Stepwise mutation of a minibinder against a MobB domain-containing protein

The target was the molybdopterin-guanine dinucleotide biosynthesis protein B (MobB) domain-containing protein from the PVC group.

Target sequence: MIEQNRFIMIGATSRNVGKTEFACQLIQQVAQTQAVLGVKVTTVAERDGQCPRGGQGCGVCSSLADAYCITEETSPPPEKDTARLLQAGAESVFWLRVLKDHLAEGMEALLEQMPAHLPVVCESNSARLVLAPSVFVVVRPRQDDVVKPSCEAVMDQADVVVTYDGMGWDTQPNRCVWTENQWLFKKRSL

Starting binder sequence: NKMEEKIKKVKSLLQMAINGTELHYKNMKQDIEDIDSIEFLMLGIDLFIKQKEYIIKKIKEVLQ

Structure prediction before any mutation:
Amino acid sequence: MIEQNRFIMIGATSRNVGKTEFACQLIQQVAQTQAVLGVKVTTVAERDGQCPRGGQGCGVCSSLADAYCITEETSPPPEKDTARLLQAGAESVFWLRVLKDHLAEGMEALLEQMPAHLPVVCESNSARLVLAPSVFVVVRPRQDDVVKPSCEAVMDQADVVVTYDGMGWDTQPNRCVWTENQWLFKKRSL
Amino acid sequence: NKMEEKIKKVKSLLQMAINGTELHYKNMKQDIEDIDSIEFLMLGIDLFIKQKEYIIKKIKEVLQ
């Protein structure tokens, strides 16, 4: 288990629960006081025939391109989630695409490429299998039906579960704060 | 041209300061309702102060 106090990780049980928007608001908050990094981790079951070096979205391939690909987003298409993170004020955004069986290897390679000592807002379920952030947030819809297998595998590790009702969250992103060297969650008093 | 670019960057940083102040106001209103920890309330004030310091730093870098 890779322990990284500078990471806050945002997972989601389903699509369209505002996971990327939650991450964007965290980035927007921290960017007011310092540089912050955005990370998206996409696990794939198998290569889909696209070469990581020459795939769409134009990324920098590692020397181990068959196992993972790391892209530093500089001018991504505006519709990409990584473009939204950059537009929210992230200093840099990194996109890791990785085979499931090489997730730890891909995460270690990503950590070596990223600037050190900056806070990181990370969108992933599966990265929680290999990386322990200081705060792991899971976003879910109000009417829970099906939980993604990738989220089900890590959901018991959530420090907070946030419910999205289509209009907003029952826990606001400002409850997550960056301090000197870690993320904290501001718990509600009773 | 260079002066025009500097003015544009400073205006963008001032807009960032305006947006950050509005965000801080919203967050403080929420914290008053939901948070009763002195440490977390003081953290909110400290982060607001850090925001002003950071914007001033960024403006100084643009003007150098």

All structures and binding outcomes described here were predicted by computer, and none was measured.

Step 1 made the mutations L23F and L43M in the starting binder, and predicted affinity fell sharply. L23, on the binder's first helix, had rested against target Q29, and L43, on its second helix, against target V177. The variant could not be placed reliably on the target, so its contacts were unknown. A bulkier ring or a longer, more flexible chain may have fitted less well than leucine. The starting design remained the template, meaning the best design so far, on which each step was built and against which it was judged.

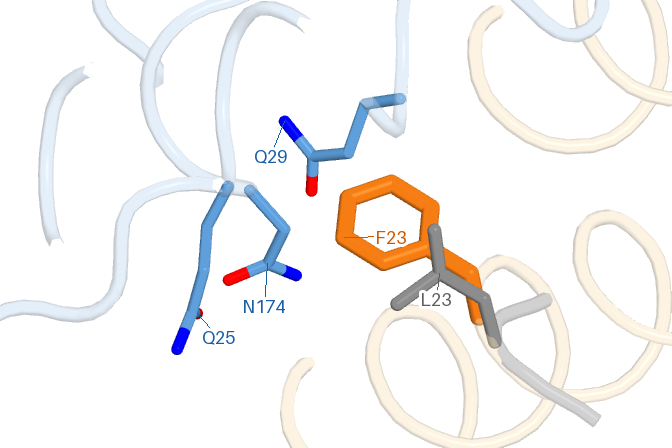
L23F overlaid on the template's pose, with the old side chain in gray, the new one in orange, and target Q25, Q29 and N174 in blue. The close-ups each come from a single predicted structure, whose polar contacts are dashed; some don't hold up in repeat predictions, and the text doesn't count them.

Step 2, Q51R with Y54H, was predicted to be very harmful. Binder Q51 had hydrogen-bonded to target Q32, while Y54 had lain across target Q32, T33 and Q34. No dependable pose emerged. Arginine adds length and charge, and histidine offers a smaller ring, so either could have disturbed this patch.

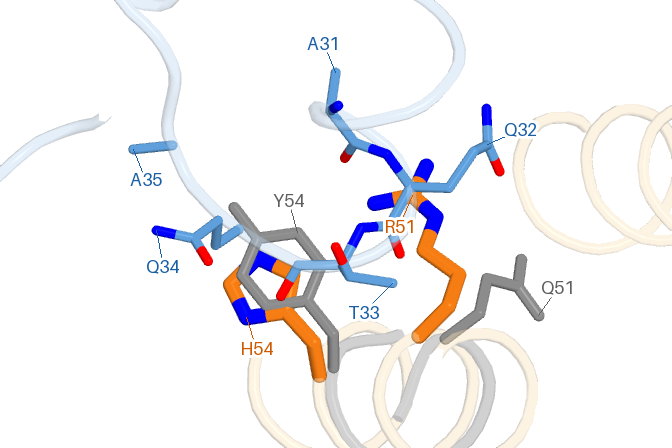
Q51R and Y54H overlaid on the template's pose, beside target A31, Q32, T33, Q34 and A35.

In step 3, D31E and F40R left the design far less likely to bind, by the model. Both original residues had met target K186, D31 through a salt bridge and F40 through packing that extended to target L184. The new arrangement was uncertain, but putting a positive charge beside a lysine was a plausible cost.

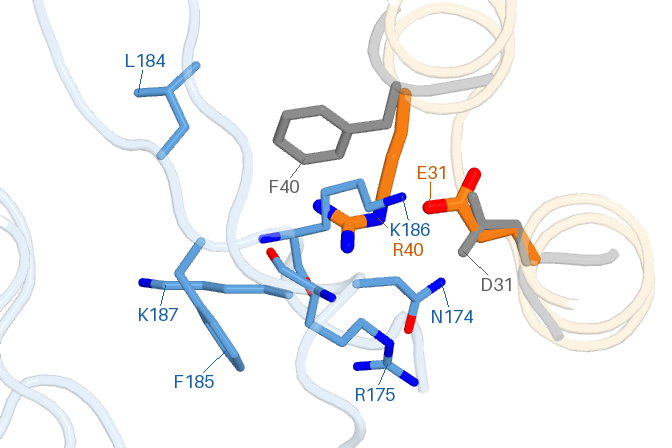
F40R and D31E superimposed on the template's pose, with target N174, R175, L184, F185, K186 and K187.

Step 4 combined G20N and I35G, and the modelled interface deteriorated severely. Binder G20 had only grazed target Q32, and I35, in the loop between the helices, had leaned on target R175 and K186. Without a trustworthy pose, crowding at position 20 could not be told apart from lost packing at position 35.

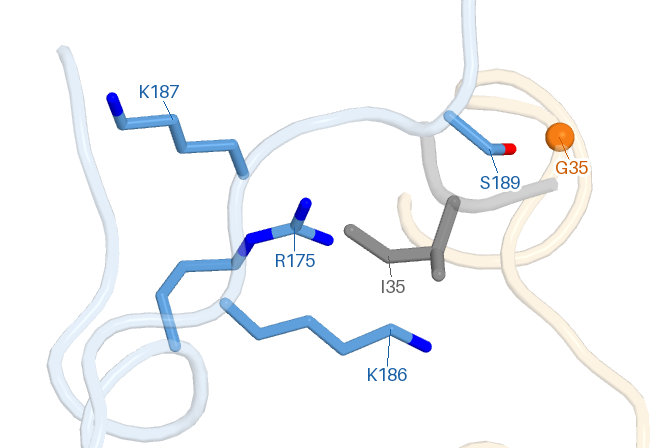
I35G near target R175, K186, K187 and S189.

With F40L and Y54E in step 5, predicted affinity dropped steeply. The pair removed two aromatic rings, one from target L184 and K186 and the other from target Q32, T33 and Q34. The model settled on no clear complex, perhaps because neither replacement offered as broad a packing surface.

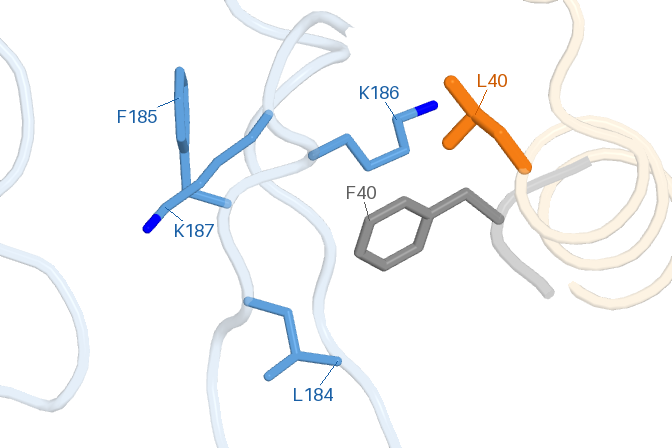
F40L overlaid on the template's pose, next to target L184, F185, K186 and K187.

Step 6, L23Q plus D31T, was predicted to be highly damaging. Glutamine put a polar group where leucine had touched target Q29, and uncharged threonine could not reproduce the salt bridge from D31 to target K186. Either loss might have mattered, but the variant's placement was too doubtful to show which.

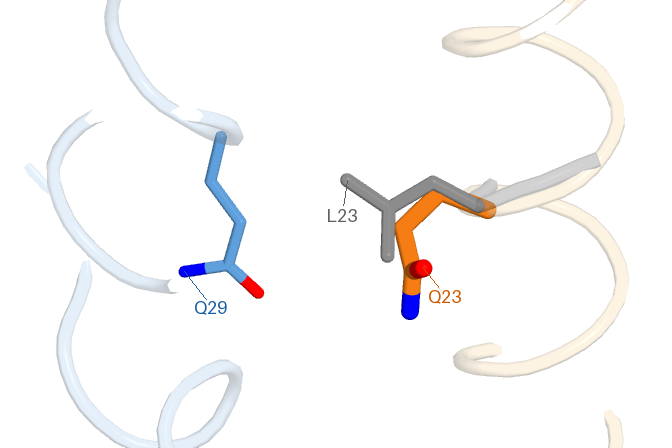
L23Q superimposed on the template's pose, beside target Q29.

Step 7 introduced L23Y and K50Y, which made binding much less likely in the model. L23 had contacted target Q29 and K50 target T33, whereas neither tyrosine could be located with confidence. As in step 1, a ring at position 23 may have been too bulky, although a second mutation clouded both comparisons.

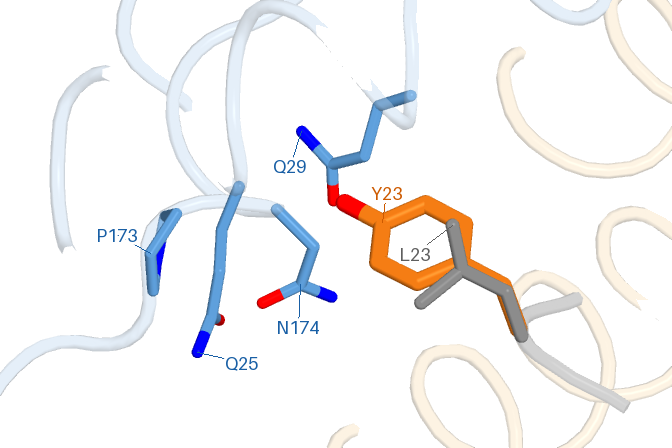
L23Y overlaid on the template's pose, with target Q25, Q29, P173 and N174.

Step 8 tested F40V alone, and predicted affinity fell. The phenylalanine had covered target L184 and K186, and with valine there was no reliable pose. Here the loss belonged to a single mutation. Valine is also hydrophobic, but it is short and less suited to a helix, which suggested that hydrophobicity alone was not enough at this position.

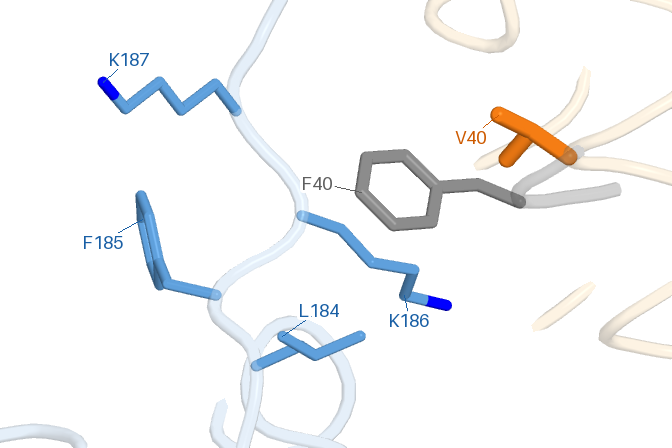
F40V superimposed on the template's pose, near target L184, F185, K186 and K187.

Step 9 paired Q30R with Q51S, and predicted affinity rose sharply. On the first helix, Q30 had scarcely reached target N174, whereas R30 hydrogen-bonded to it and lay against target Q172. On the second, S51 stayed in contact with target Q32 but gave up the glutamine's hydrogen bond.

The whole binder also shifted. N19 gained a backbone hydrogen bond with target Q28, L23 came against that same residue, and F40 reached target N174. In exchange, M16 lost its packing against target Q32, and both the D31 salt bridge and the I35 contact with target K186 disappeared. A longer side chain at one site and a shorter one at the other may have let the helices settle more favorably, though neither mutation could be credited alone. This variant became the template.

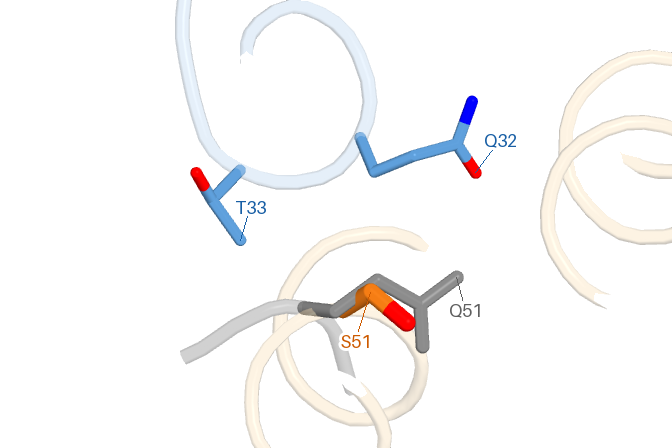
Q51S beside target Q32 and T33.

In step 10, D36N and Y54E were predicted to be strongly harmful. In the new template, loop residue D36 had formed salt bridges with target R175 and R188, and Y54 had still spanned target Q32, T33 and Q34. The variant had no convincing pose. Losing the loop's negative charge, the tyrosine ring or both could have been responsible.

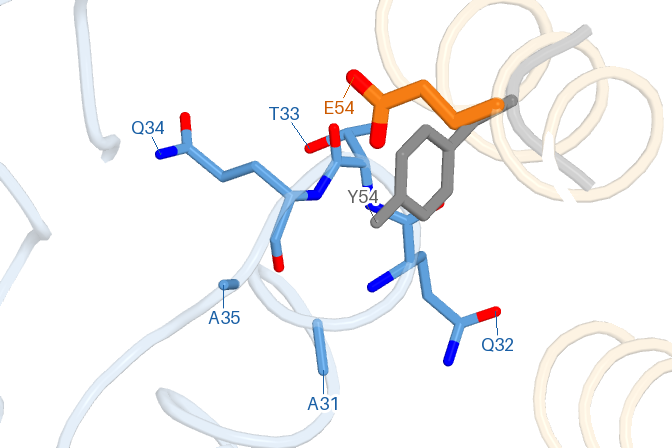
Y54E overlaid on the template's pose, with target A31, Q32, T33, Q34 and A35.

F40L and S51I followed in step 11, and the modelled interface deteriorated greatly. F40 had been seated against target N174, R175 and K186, and S51 against target Q32. The new contacts could not be established. Leucine may have covered too little of the ring's site, while branched isoleucine may have crowded the serine's.

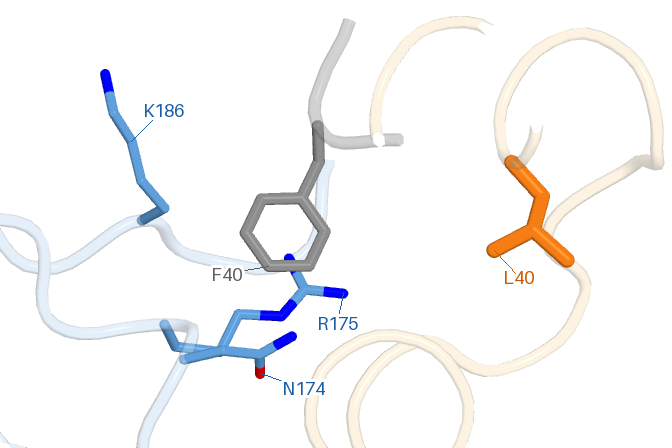
F40L superimposed on the template's pose, beside target N174, R175 and K186.

Step 12, R30T with S51Q, brought a large fall in predicted affinity. Threonine was probably too short to replace the contacts of R30 with target Q172 and N174, and glutamine restored the original bulk beside target Q32. No reliable pose was found. The result supported the value of the pair from step 9 without separating its members.

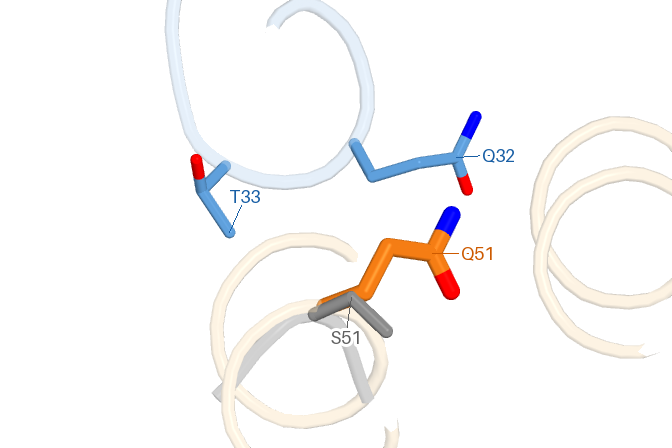
S51Q overlaid on the template's pose, next to target Q32 and T33.

Step 13 made the single mutation I38P, which was predicted to be damaging. Neither residue had a persistent contact with the target, so contacts did not explain the result. Position 38 lay near the start of the second helix, where proline's restricted backbone might have altered how the neighboring D36 and F40 were presented.

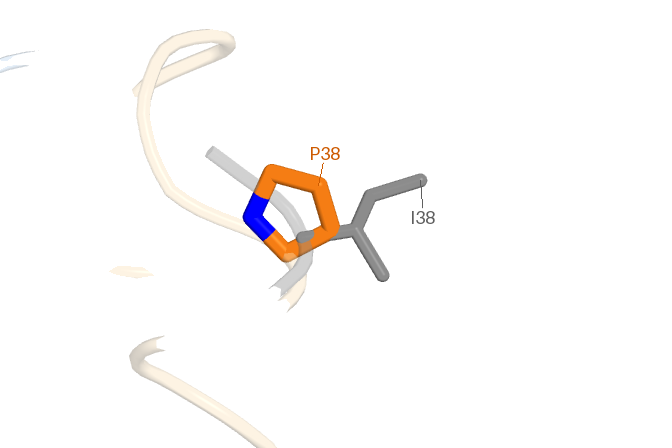
I38P in the binder, with no target residue close enough to be drawn.

In step 14, N19Q and L43A were predicted to be tolerated, with about no net change. N19 had made a backbone hydrogen bond with target Q28. The longer Q19 lay against that residue and hydrogen-bonded to the backbone of target Q87 and A88, while A43 lost the leucine's contact with target V177.

Elsewhere, M16 met target G89, L23 met target Q25, and Y54 hydrogen-bonded to the backbone of target A35. However, D34 lost its salt bridge to target R188, and F40 withdrew from target N174 and R175. The gains and losses seemed to cancel, and neither mutation was carried forward.

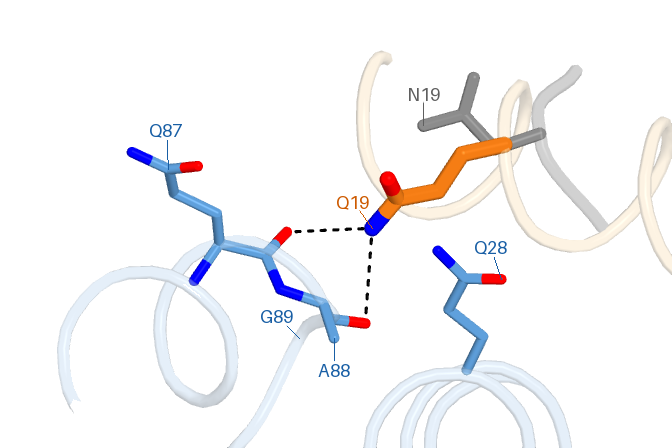
N19Q with target Q28, Q87, A88 and G89.

Step 15 tried I35G by itself, and the modelled interface improved. In this template, neither isoleucine nor glycine held a lasting contact with the target. The gains came elsewhere: D34 packed against target R188, L43 reached target K186, and Y54 hydrogen-bonded to the backbone of target A35. Glycine's backbone freedom may have eased the turn between the helices.

The same mutation had been part of the steep predicted loss in step 4, but there it came with G20N, and in a pose where I35 still touched the target. Either difference could account for the contrast. I35G now joined the template.

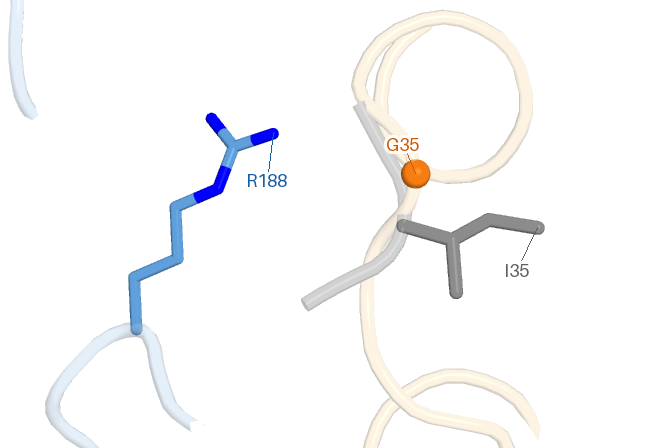
I35G near target R188.

After D34E and Y54N in step 16, the design was less likely to bind, by the model. E34 still lay against target R188 but made a backbone hydrogen bond in place of the salt bridge. N54 kept contact with target Q32 and T33 and hydrogen-bonded to the backbone of the former, yet lost the tyrosine's reach to target Q34 and A35. M16 newly touched target A31. The added contacts apparently did not repay the lost charge pairing and ring coverage.

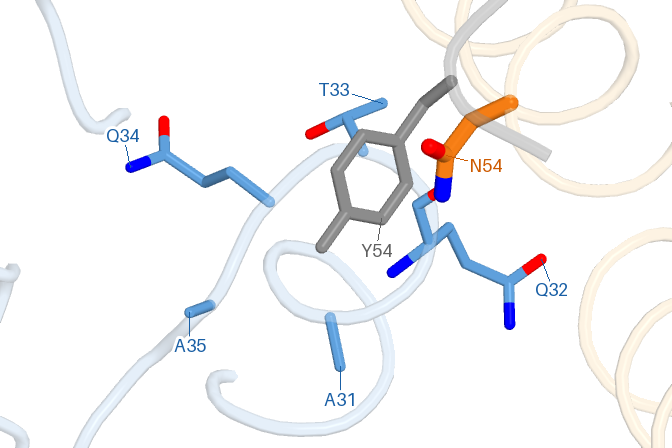
Y54N beside target A31, Q32, T33, Q34 and A35.

Step 17, N27Q together with G44Q, was predicted to be advantageous. On the first helix, N27 had simply rested against target N174. Q27 kept that contact, hydrogen-bonded to target Q29, and added packing and a backbone hydrogen bond with target Q172. On the second helix, G44 had made no stable contact, whereas Q44 lay against target N174 and hydrogen-bonded to its backbone.

Nearby, R30 gained a hydrogen bond to the backbone of target W169, and D31 one to target Q172. L23 moved from target Q29 to target Q25, and D34 lost its salt bridge with target R188. Glutamine's amide can both donate and accept hydrogen bonds, which probably suited this amide-rich surface. Both mutations entered the template, their separate contributions unknown.

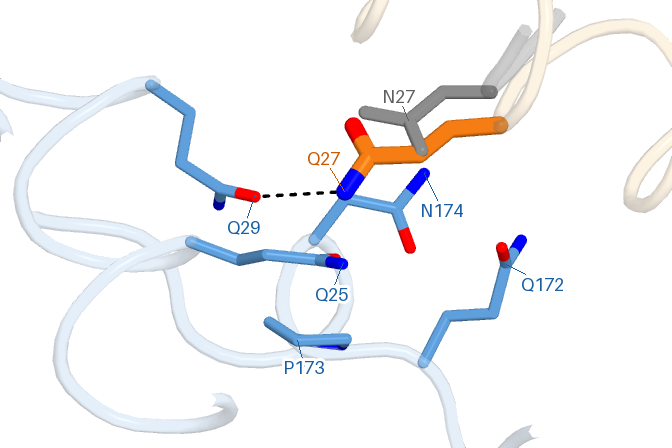
N27Q with target Q25, Q29, Q172, P173 and N174.

Step 18 made A17P and D36E, and predicted affinity fell a long way. A17 had only brushed target Q32, and P17 had no regular contact, while E36 retained the salt bridges to target R175 and R188. The losses ran along the first helix: M16 and N19 gave up backbone hydrogen bonds with target Q32 and Q28, respectively, and L23 left target Q25. Proline lacks the backbone hydrogen that a helix needs, so distortion of that helix was the likelier cause, although D36E could not be cleared. The template was unchanged.

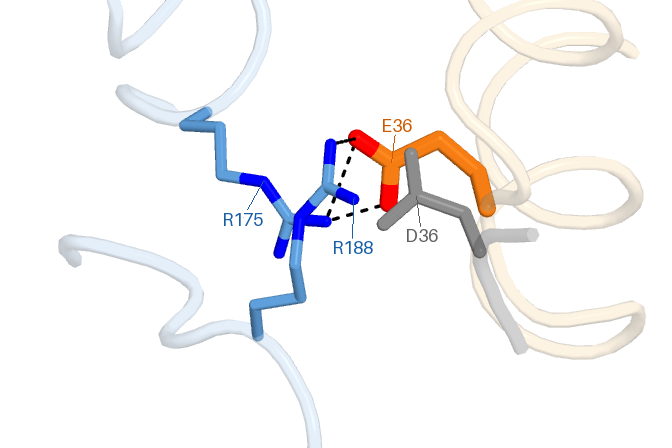
D36E beside target R175 and R188.

The best design overall came from step 17 and carried N27Q, Q30R, I35G, G44Q and Q51S. Its predicted affinity was far above that of the starting binder, and its interface was modelled with confidence.

Final binder sequence: NKMEEKIKKVKSLLQMAINGTELHYKQMKRDIEDGDSIEFLMLQIDLFIKSKEYIIKKIKEVLQ

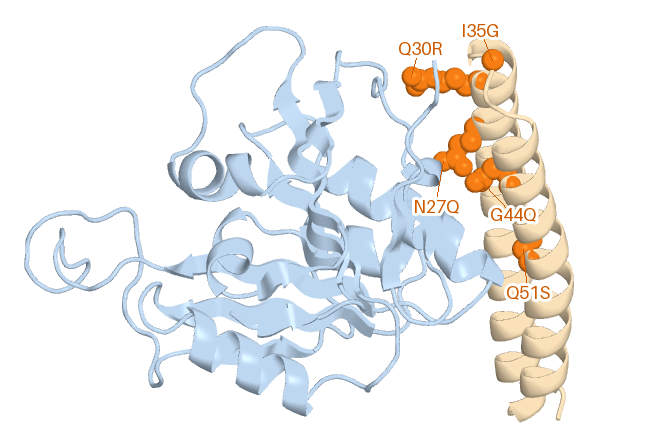
The whole final complex, with the target in pale blue, the binder in pale orange, and the side chains that differ from the start as orange spheres.

Taken together, the predictions favored a binder that met target Q172 and N174 with hydrogen-bonding residues: long polar side chains at Q27, R30 and Q44, supported by D31. They also favored aromatic rings on the second helix, with F40 against target N174, R175 and K186, and Y54 along target Q32 to A35. Every variant lacking either ring lost predicted affinity, though only F40 was changed in isolation.

Around these, the favored design kept an acidic residue at position 36 for target R175 and R188, a leucine at 23 against target Q25 and Q28, and a small serine at 51, adopted together with R30, beside target Q32. M16, N19 and D34 contributed backbone hydrogen bonds. Glycine at 35 was predicted to help in the shifted pose, and the packing of L43 against target V177 appeared dispensable, at least alongside N19Q.

The predictions argued against proline in either helix and against replacing the rings at 40 and 54 with smaller or charged side chains. More tentatively, since the evidence came from paired mutations, they disfavored aromatic or polar residues at 23, larger residues at 51, and removal of the negative charge at 36.